Researcher: The target is a ricin B lectin domain-containing protein from a Frankia species, possibly just one domain: MVNYVTGECLDSNGDGKIYTMDCNGGSYQVWRTSGSGTVVLTDAGTGLCLDSDGAGSAYTRTCNSGSTQQWRVSTQSDASKMFVNVASGRCLSTNATSYVFAGICISGGGGTYERWW

The starting design is a 66-residue minibinder: LKRLVRRILRLLDRLMAEERKKEDERERKEGPKAPAGAPPGVASPRASVYQDMFTIAAAILARLEQ

Predicted complex (target, then binder):
Amino acid sequence: MVNYVTGECLDSNGDGKIYTMDCNGGSYQVWRTSGSGTVVLTDAGTGLCLDSDGAGSAYTRTCNSGSTQQWRVSTQSDASKMFVNVASGRCLSTNATSYVFAGICISGGGGTYERWW
Amino acid sequence: LKRLVRRILRLLDRLMAEERKKEDERERKEGPKAPAGAPPGVASPRASVYQDMFTIAAAILARLEQ
Repeated sequence: MVNYVTGECLDSNGDGKIYTMDCNGGSYQVWRTSGSGTVVLTDAGTGLCLDSDGAGSAYTRTCNSGSTQQWRVSTQSDASKMFVNVASGRCLSTNATSYVFAGICISGGGGTYERWW
Repeated sequence: LKRLVRRILRLLDRLMAEERKKEDERERKEGPKAPAGAPPGVASPRASVYQDMFTIAAAILARLEQ
């Protein structure tokens, strides 16, 4: 998953932390999707699932099938994707310092940091 | 206006990085937070505010650069 603005890849580690960094093609940057329309995102390197809370913290945790680990995929007109957390309605985002969070969803092209390839 | 918005985004980048450092240090001492049902303190209210401000400012900049 590559961020639209930064060009960095979503990465995670065995401690359950999530961040972006330079894309390296490694298994910690490979995210398995299960489902369609609404998906679970599992890091191939750790086996942990992308998770978030109602305050916008993002991390990886043991997969639990809960709505905090479920993401609705919204495909944009240019084929980039936004990932909306089912529990909170917030969107997966990053910033210019590689911090990953779930933020207010901005549709219509203005949510640039919330778009992923 | 673009220059002002870019300054705001850079400030928010730093503030969010500082909040992440605080969370990382707490987790190193106390370990990762429990799964669903975790008590308050998982994300500080300050971090949530910075996230929302960043998202809005980035959207404004995207419109200005069109």

How do they meet?

Modeller: Structures and outcomes here are computed, so each verdict comes from a prediction rather than an assay. The site is mostly strands, with adjoining loops. On binder helix 1, D13 hydrogen-bonds to target N95, M16 and R20 rest on target Y99, and D24 and E27 form salt bridges with target K17. On helix 3, D52 pairs with target R90, while neighbouring residues cover target F101, I106 and Y113.

Researcher: What do R20->Q, D24->Q and E27->D do?

Modeller: Predicted affinity is about unchanged, so the start remains the working design. Q20 still rests on target Y99, but Q24 lacks charge, D27 is shorter, and neither bridges to target K17. A new hydrogen bond from the P40 backbone to target R61 may compensate.

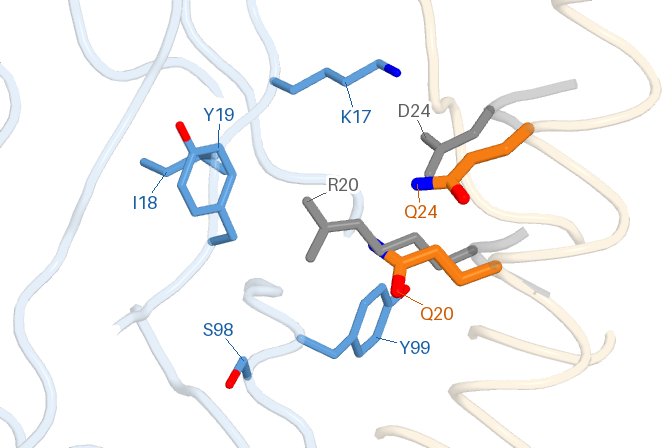
R20->Q and D24->Q near target K17 and Y99, with old side chains gray, new ones orange and target residues blue. Only one of the repeated predictions is pictured each time, with dashes for its possible hydrogen bonds; the discussion ignores those that don't recur across predictions.

Researcher: And K33->A with F54->L?

Modeller: Computed binding goes down sharply. K33, in helix 2, has no lasting contact, whereas F54, in helix 3, lies against target N95 and Y113. The variant cannot be placed reliably, perhaps because leucine lacks that broad aromatic face.

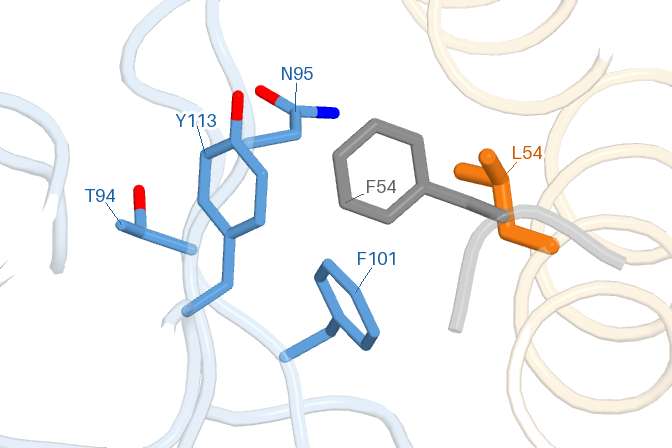
F54->L beside target N95 and Y113.

Researcher: What about S48->R with F54->K?

Modeller: A large predicted loss. The step replaces both the serine that hydrogen-bonds to the target A55 backbone and the ring against target Y113. Long, charged side chains may suit neither spot, though the new arrangement is uncertain.

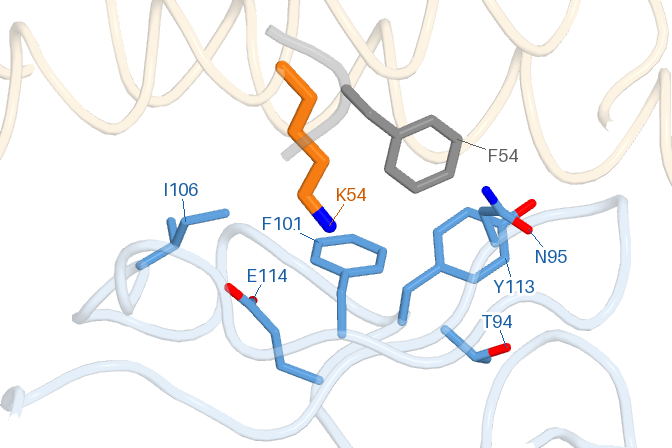
F54->K near target N95, Y113 and E114.

Researcher: V42->I with F54->S?

Modeller: This is expected to reduce affinity. Loop residue V42 only grazes target D53 and S57, so shrinking the ring to a small polar group seems the likelier cause. No dependable structure emerges to confirm it.

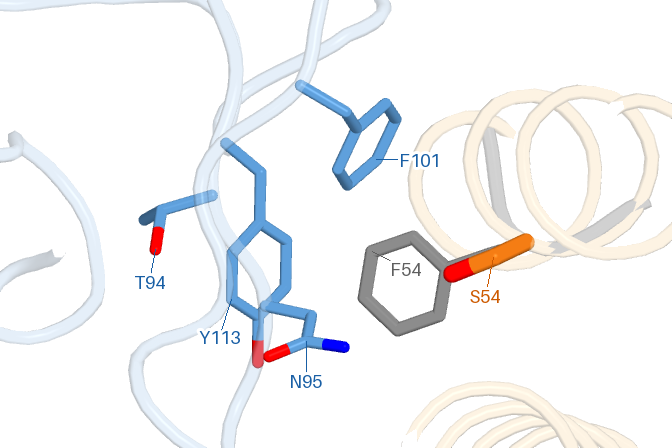
F54->S near target N95, F101 and Y113.

Researcher: What happens with A38->K and P39->K?

Modeller: A large predicted gain, making this the working design. Neither loop position held the target before, and now K39 merely brushes target R61. Elsewhere, M16 gains contact with target F101, V42 with target Y59, and the P40 backbone bonds to target R61. Removing a rigid proline may let the loop settle, but neither replacement is tested alone.

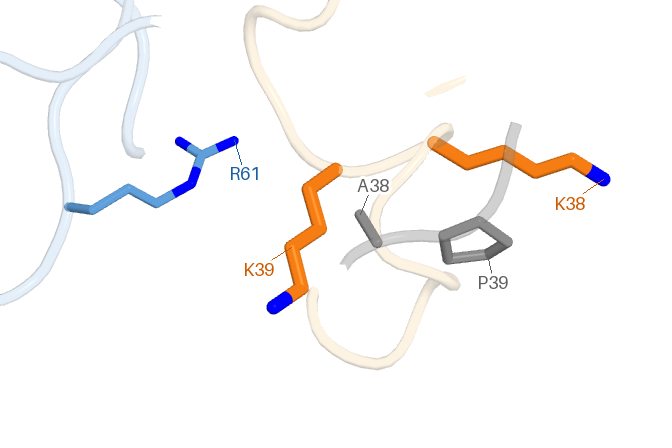
A38->K and P39->K near target R61, with the old binder laid onto the new pose.

Researcher: R3->L with P40->T?

Modeller: Computed binding drops steeply. Position 3, in helix 1, makes no steady contact either way. T40 keeps the backbone bond to target R61 and adds a side-chain bond, but loses proline's contact with target K17. M16, V42 and A43 also lose their packing against target F101, Y59 and S57, which may outweigh the new bond.

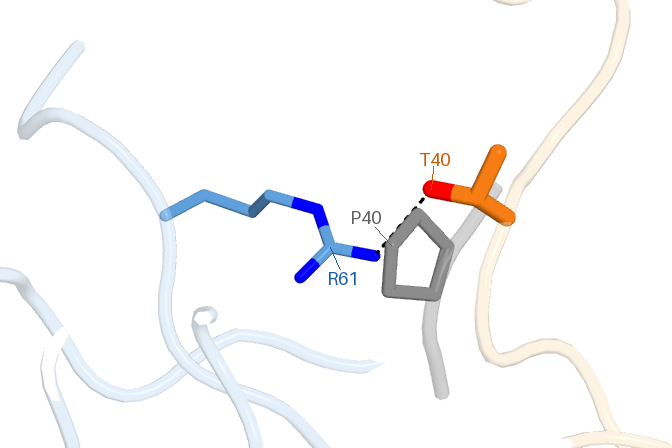
P40->T beside target R61, with the old binder laid onto the new pose.

Researcher: How about E23->Q with A59->M?

Modeller: The pair is expected to reduce affinity greatly. Position 23, in helix 1, loses its faint touch on target Y99. In helix 3, A59 fits against target I106 and G110, while methionine keeps only the former. Its bulk may shift the binder: F54 gains target F101 as M16 loses it, and V42 leaves target Y59.

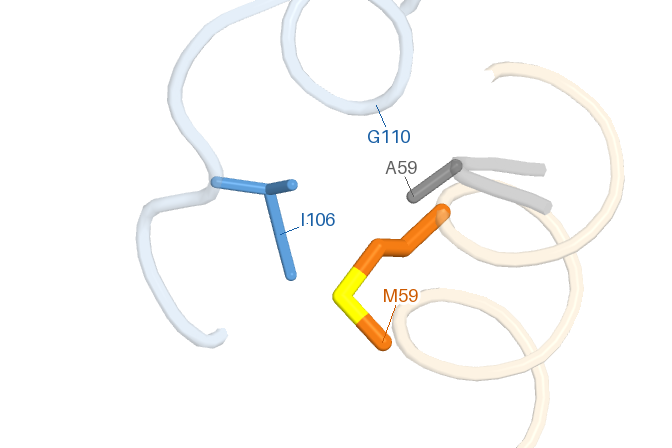
A59->M beside target I106 and G110.

Researcher: A17->V, V42->W and F54->Y together?

Modeller: A large predicted loss, with no trustworthy placement. Each enlarges a side chain already touching the target: helix 1's A17 at target T97, V42 at target Y59, and F54 at target N95 and Y113. Crowding is plausible at any of them.

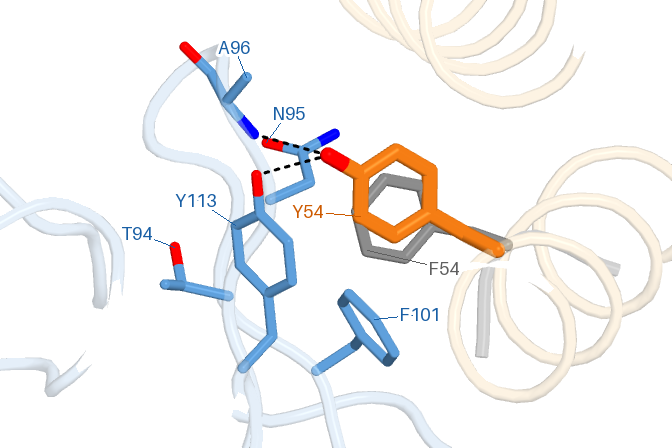
F54->Y near target N95, A96 and Y113.

Researcher: And D13->E, D24->Y and T55->V?

Modeller: Computed binding goes far down. The longer E13 keeps its bond to the target A96 backbone but loses those to target N95 and T97. Y24 touches target K17 without a salt bridge. In helix 3, V55 adds target F101 and E114 to threonine's contacts with target I104 and I106, apparently too little to offset the lost polar bonds.

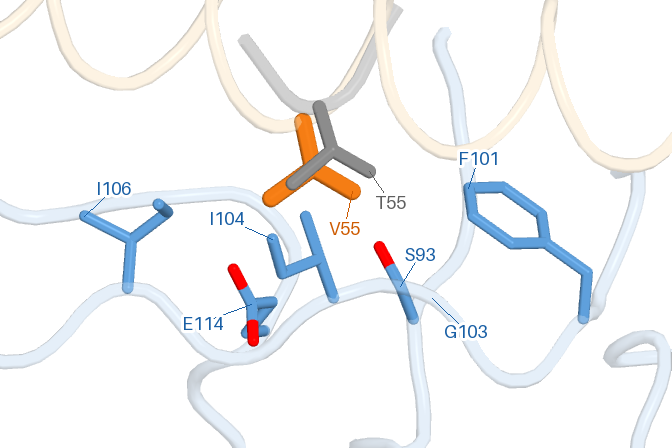
T55->V among target F101, I104, I106 and E114.

Researcher: V5->I with P40->T?

Modeller: The predicted loss is large. Position 5, in helix 1, stays out of the interface. T40 only skims target R61, losing the backbone bond there and the contact with target K17. G41 gains a bond to target S57, but M16 and V42 leave target F101 and Y59, suggesting a poorer seating.

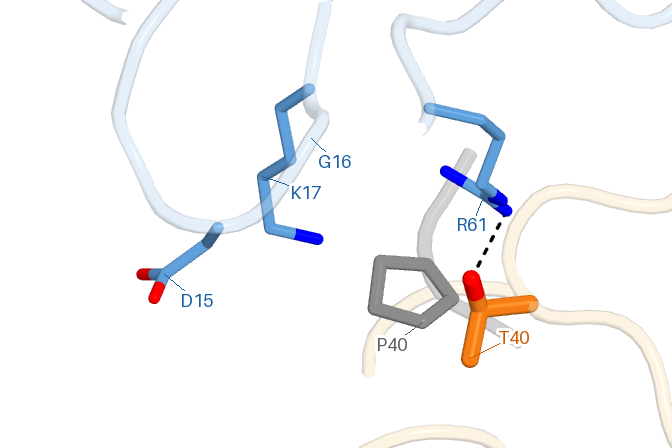
P40->T near target D15, K17 and R61.

Researcher: What of G41->F with F54->L?

Modeller: Expected affinity falls heavily, and the variant's position is unresolved. Loop residue G41 lies close to target K17 and S57 through Y59, where a ring may not fit. However, F54->L also features in an earlier loss and could suffice.

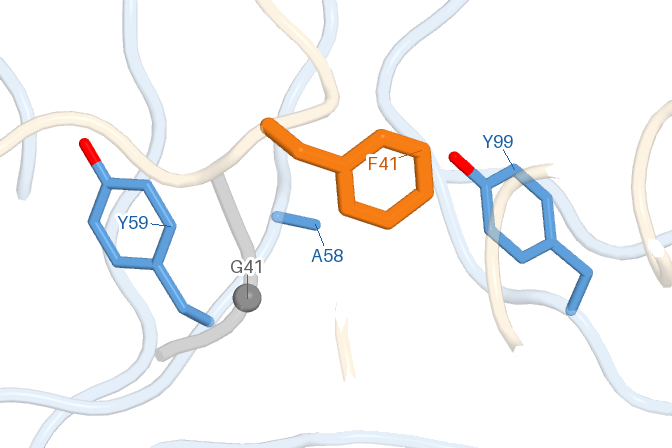
G41->F near target A58, Y59 and Y99, with the variant laid onto the earlier design's pose.

Researcher: K39->Q, A58->L and A62->S?

Modeller: Computed binding goes down. Position 39 still brushes target R61. In helix 3, position 58 still meets target Y113, and S62 turns alanine's contact with target G110 into a hydrogen bond to its backbone. Meanwhile A59 loses target G110 and M16 cedes target F101 to F54, possibly because leucine needs more room.

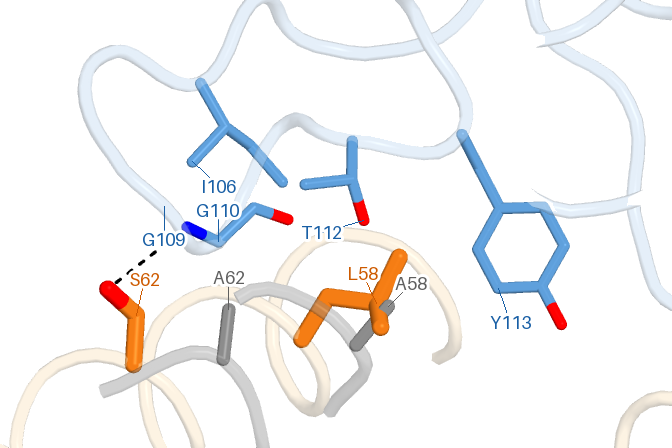
A58->L and A62->S near target G110, T112 and Y113.

Researcher: E23->R, P35->K and P40->T?

Modeller: This step is expected to enhance affinity and becomes the working design. R23 lightly touches target K17 as well as Y99, and position 35, in helix 2, still has no steady partner. T40 retains proline's contacts with target K17 and R61 and adds a bond to the target D15 backbone. R20 and Q51 gain bonds to the backbone of target S98 and G56, although V42, T55 and A62 lose some packing. Threonine's value at 40 thus seems to depend on the accompanying replacements.

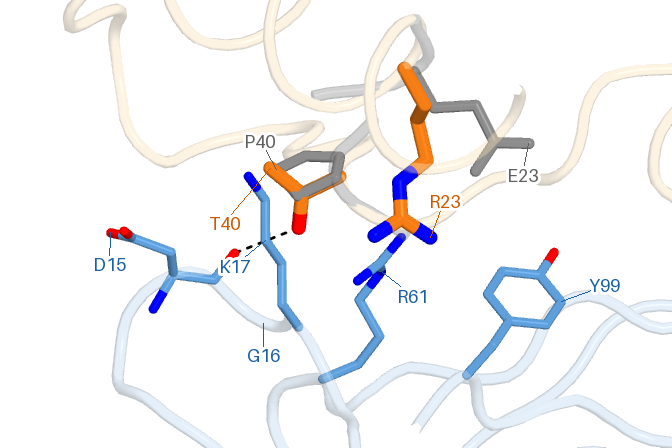
P40->T and E23->R near target D15, K17, R61 and Y99.

Researcher: What about A17->G with Q51->R?

Modeller: A large predicted loss, leaving no reliable arrangement. Q51 hydrogen-bonds to target G56 and Y99 and lies against target F101, a fit that arginine may be too long to copy. Glycine removes the methyl group facing target T97 and may also loosen helix 1.

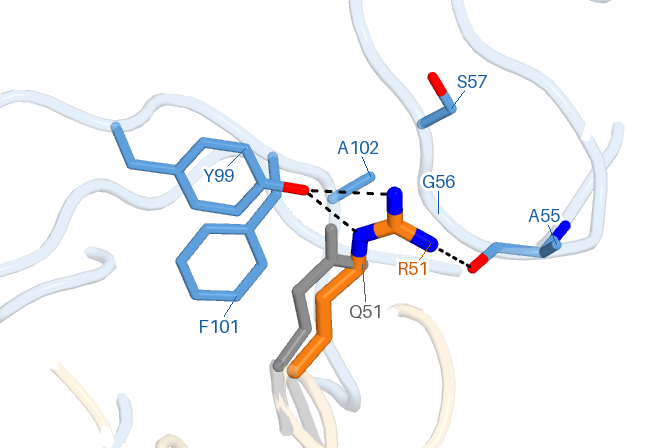
Q51->R among target G56, Y99 and F101.

Researcher: E27->W with A59->W?

Modeller: These are expected to reduce affinity sharply. W27 trades the salt bridge with target K17 for contacts with target D15 and G16, and W59 reaches target G110 as well as I106. D24 also loses its bridge, T40 leaves target D15 and K17, and R28 brings positive charge near that lysine. The disrupted polar network probably costs more than the rings supply.

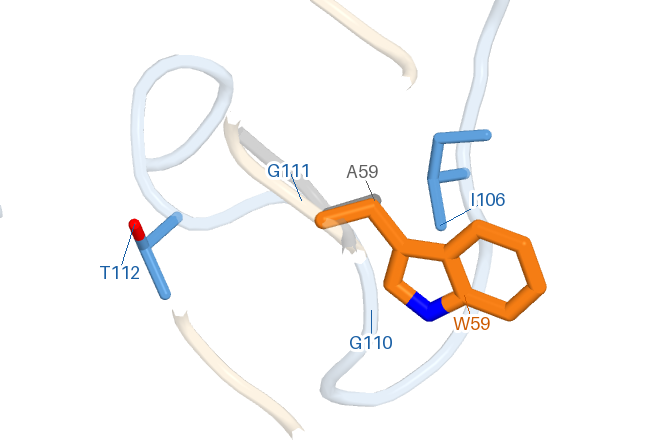
A59->W near target I106, G110 and T112.

Researcher: And D13->N with A62->N?

Modeller: Computed binding goes up, and both are kept. N13, similar in shape to aspartate but neutral, preserves the bonds to target N95 and A96, though not to T97. Where A62 hardly reaches the target's glycine-rich loop, N62 bonds to the target G110 backbone and rests against target T112. T55 and I56 also gain contact with target I104. The credit cannot be divided between the replacements.

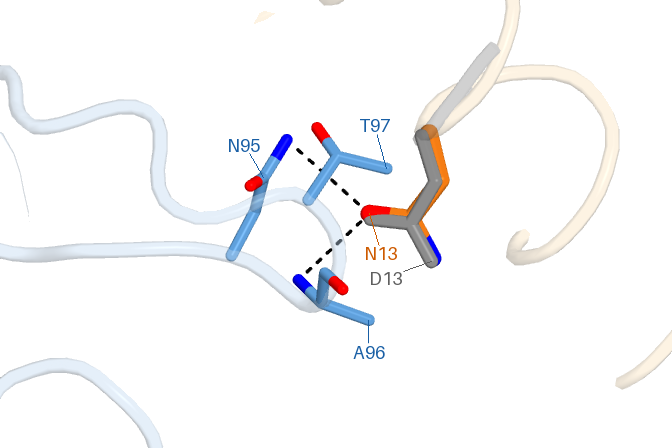
D13->N beside target N95, A96 and T97.

Researcher: Which design is best overall?

Modeller: That one, with a large predicted gain over the start and a confidently modelled interface. It carries D13->N, E23->R, P35->K, A38->K, P39->K, P40->T and A62->N: LKRLVRRILRLLNRLMAEERKKRDERERKEGPKAKAGKKTGVASPRASVYQDMFTIAAAILNRLEQ

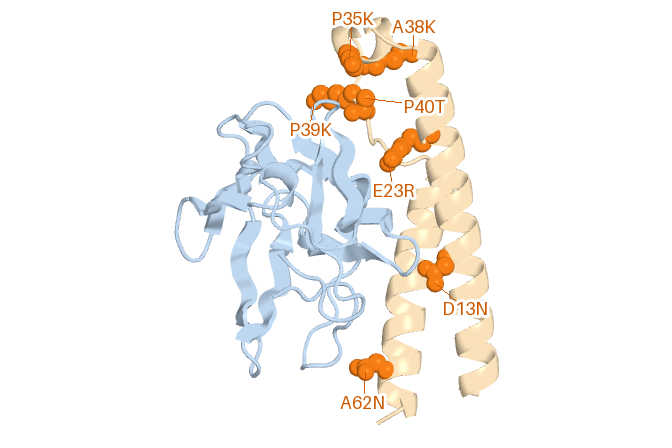
The whole final complex, with the target pale blue, the binder pale orange and side chains that differ from the start as orange spheres.

Researcher: So what does this target want from a binder?

Modeller: On helix 3, the predictions favor phenylalanine at 54 against target N95 and Y113, glutamine at 51 by target Y99 and F101, an acid at 52 for target R90, alanines at 58 and 59, and asparagine at 62 for target G110. On helix 1, they favor a short hydrogen-bonding residue at 13, methionine at 16 reaching target F101, and alanine at 17. Acids at 24 and 27 complement target K17, although their bridges appear dispensable in the starting design. Between these helices, the favored combination has lysines at 35, 38 and 39 with T40, where K35 finally pairs with target D15 and the backbone at 40 bonds to target R61.

The predictions argue against replacing F54, adding bulk at 58 or 59, or trading polar bonds for large rings. Since every step combines replacements, these preferences for individual positions remain inferences.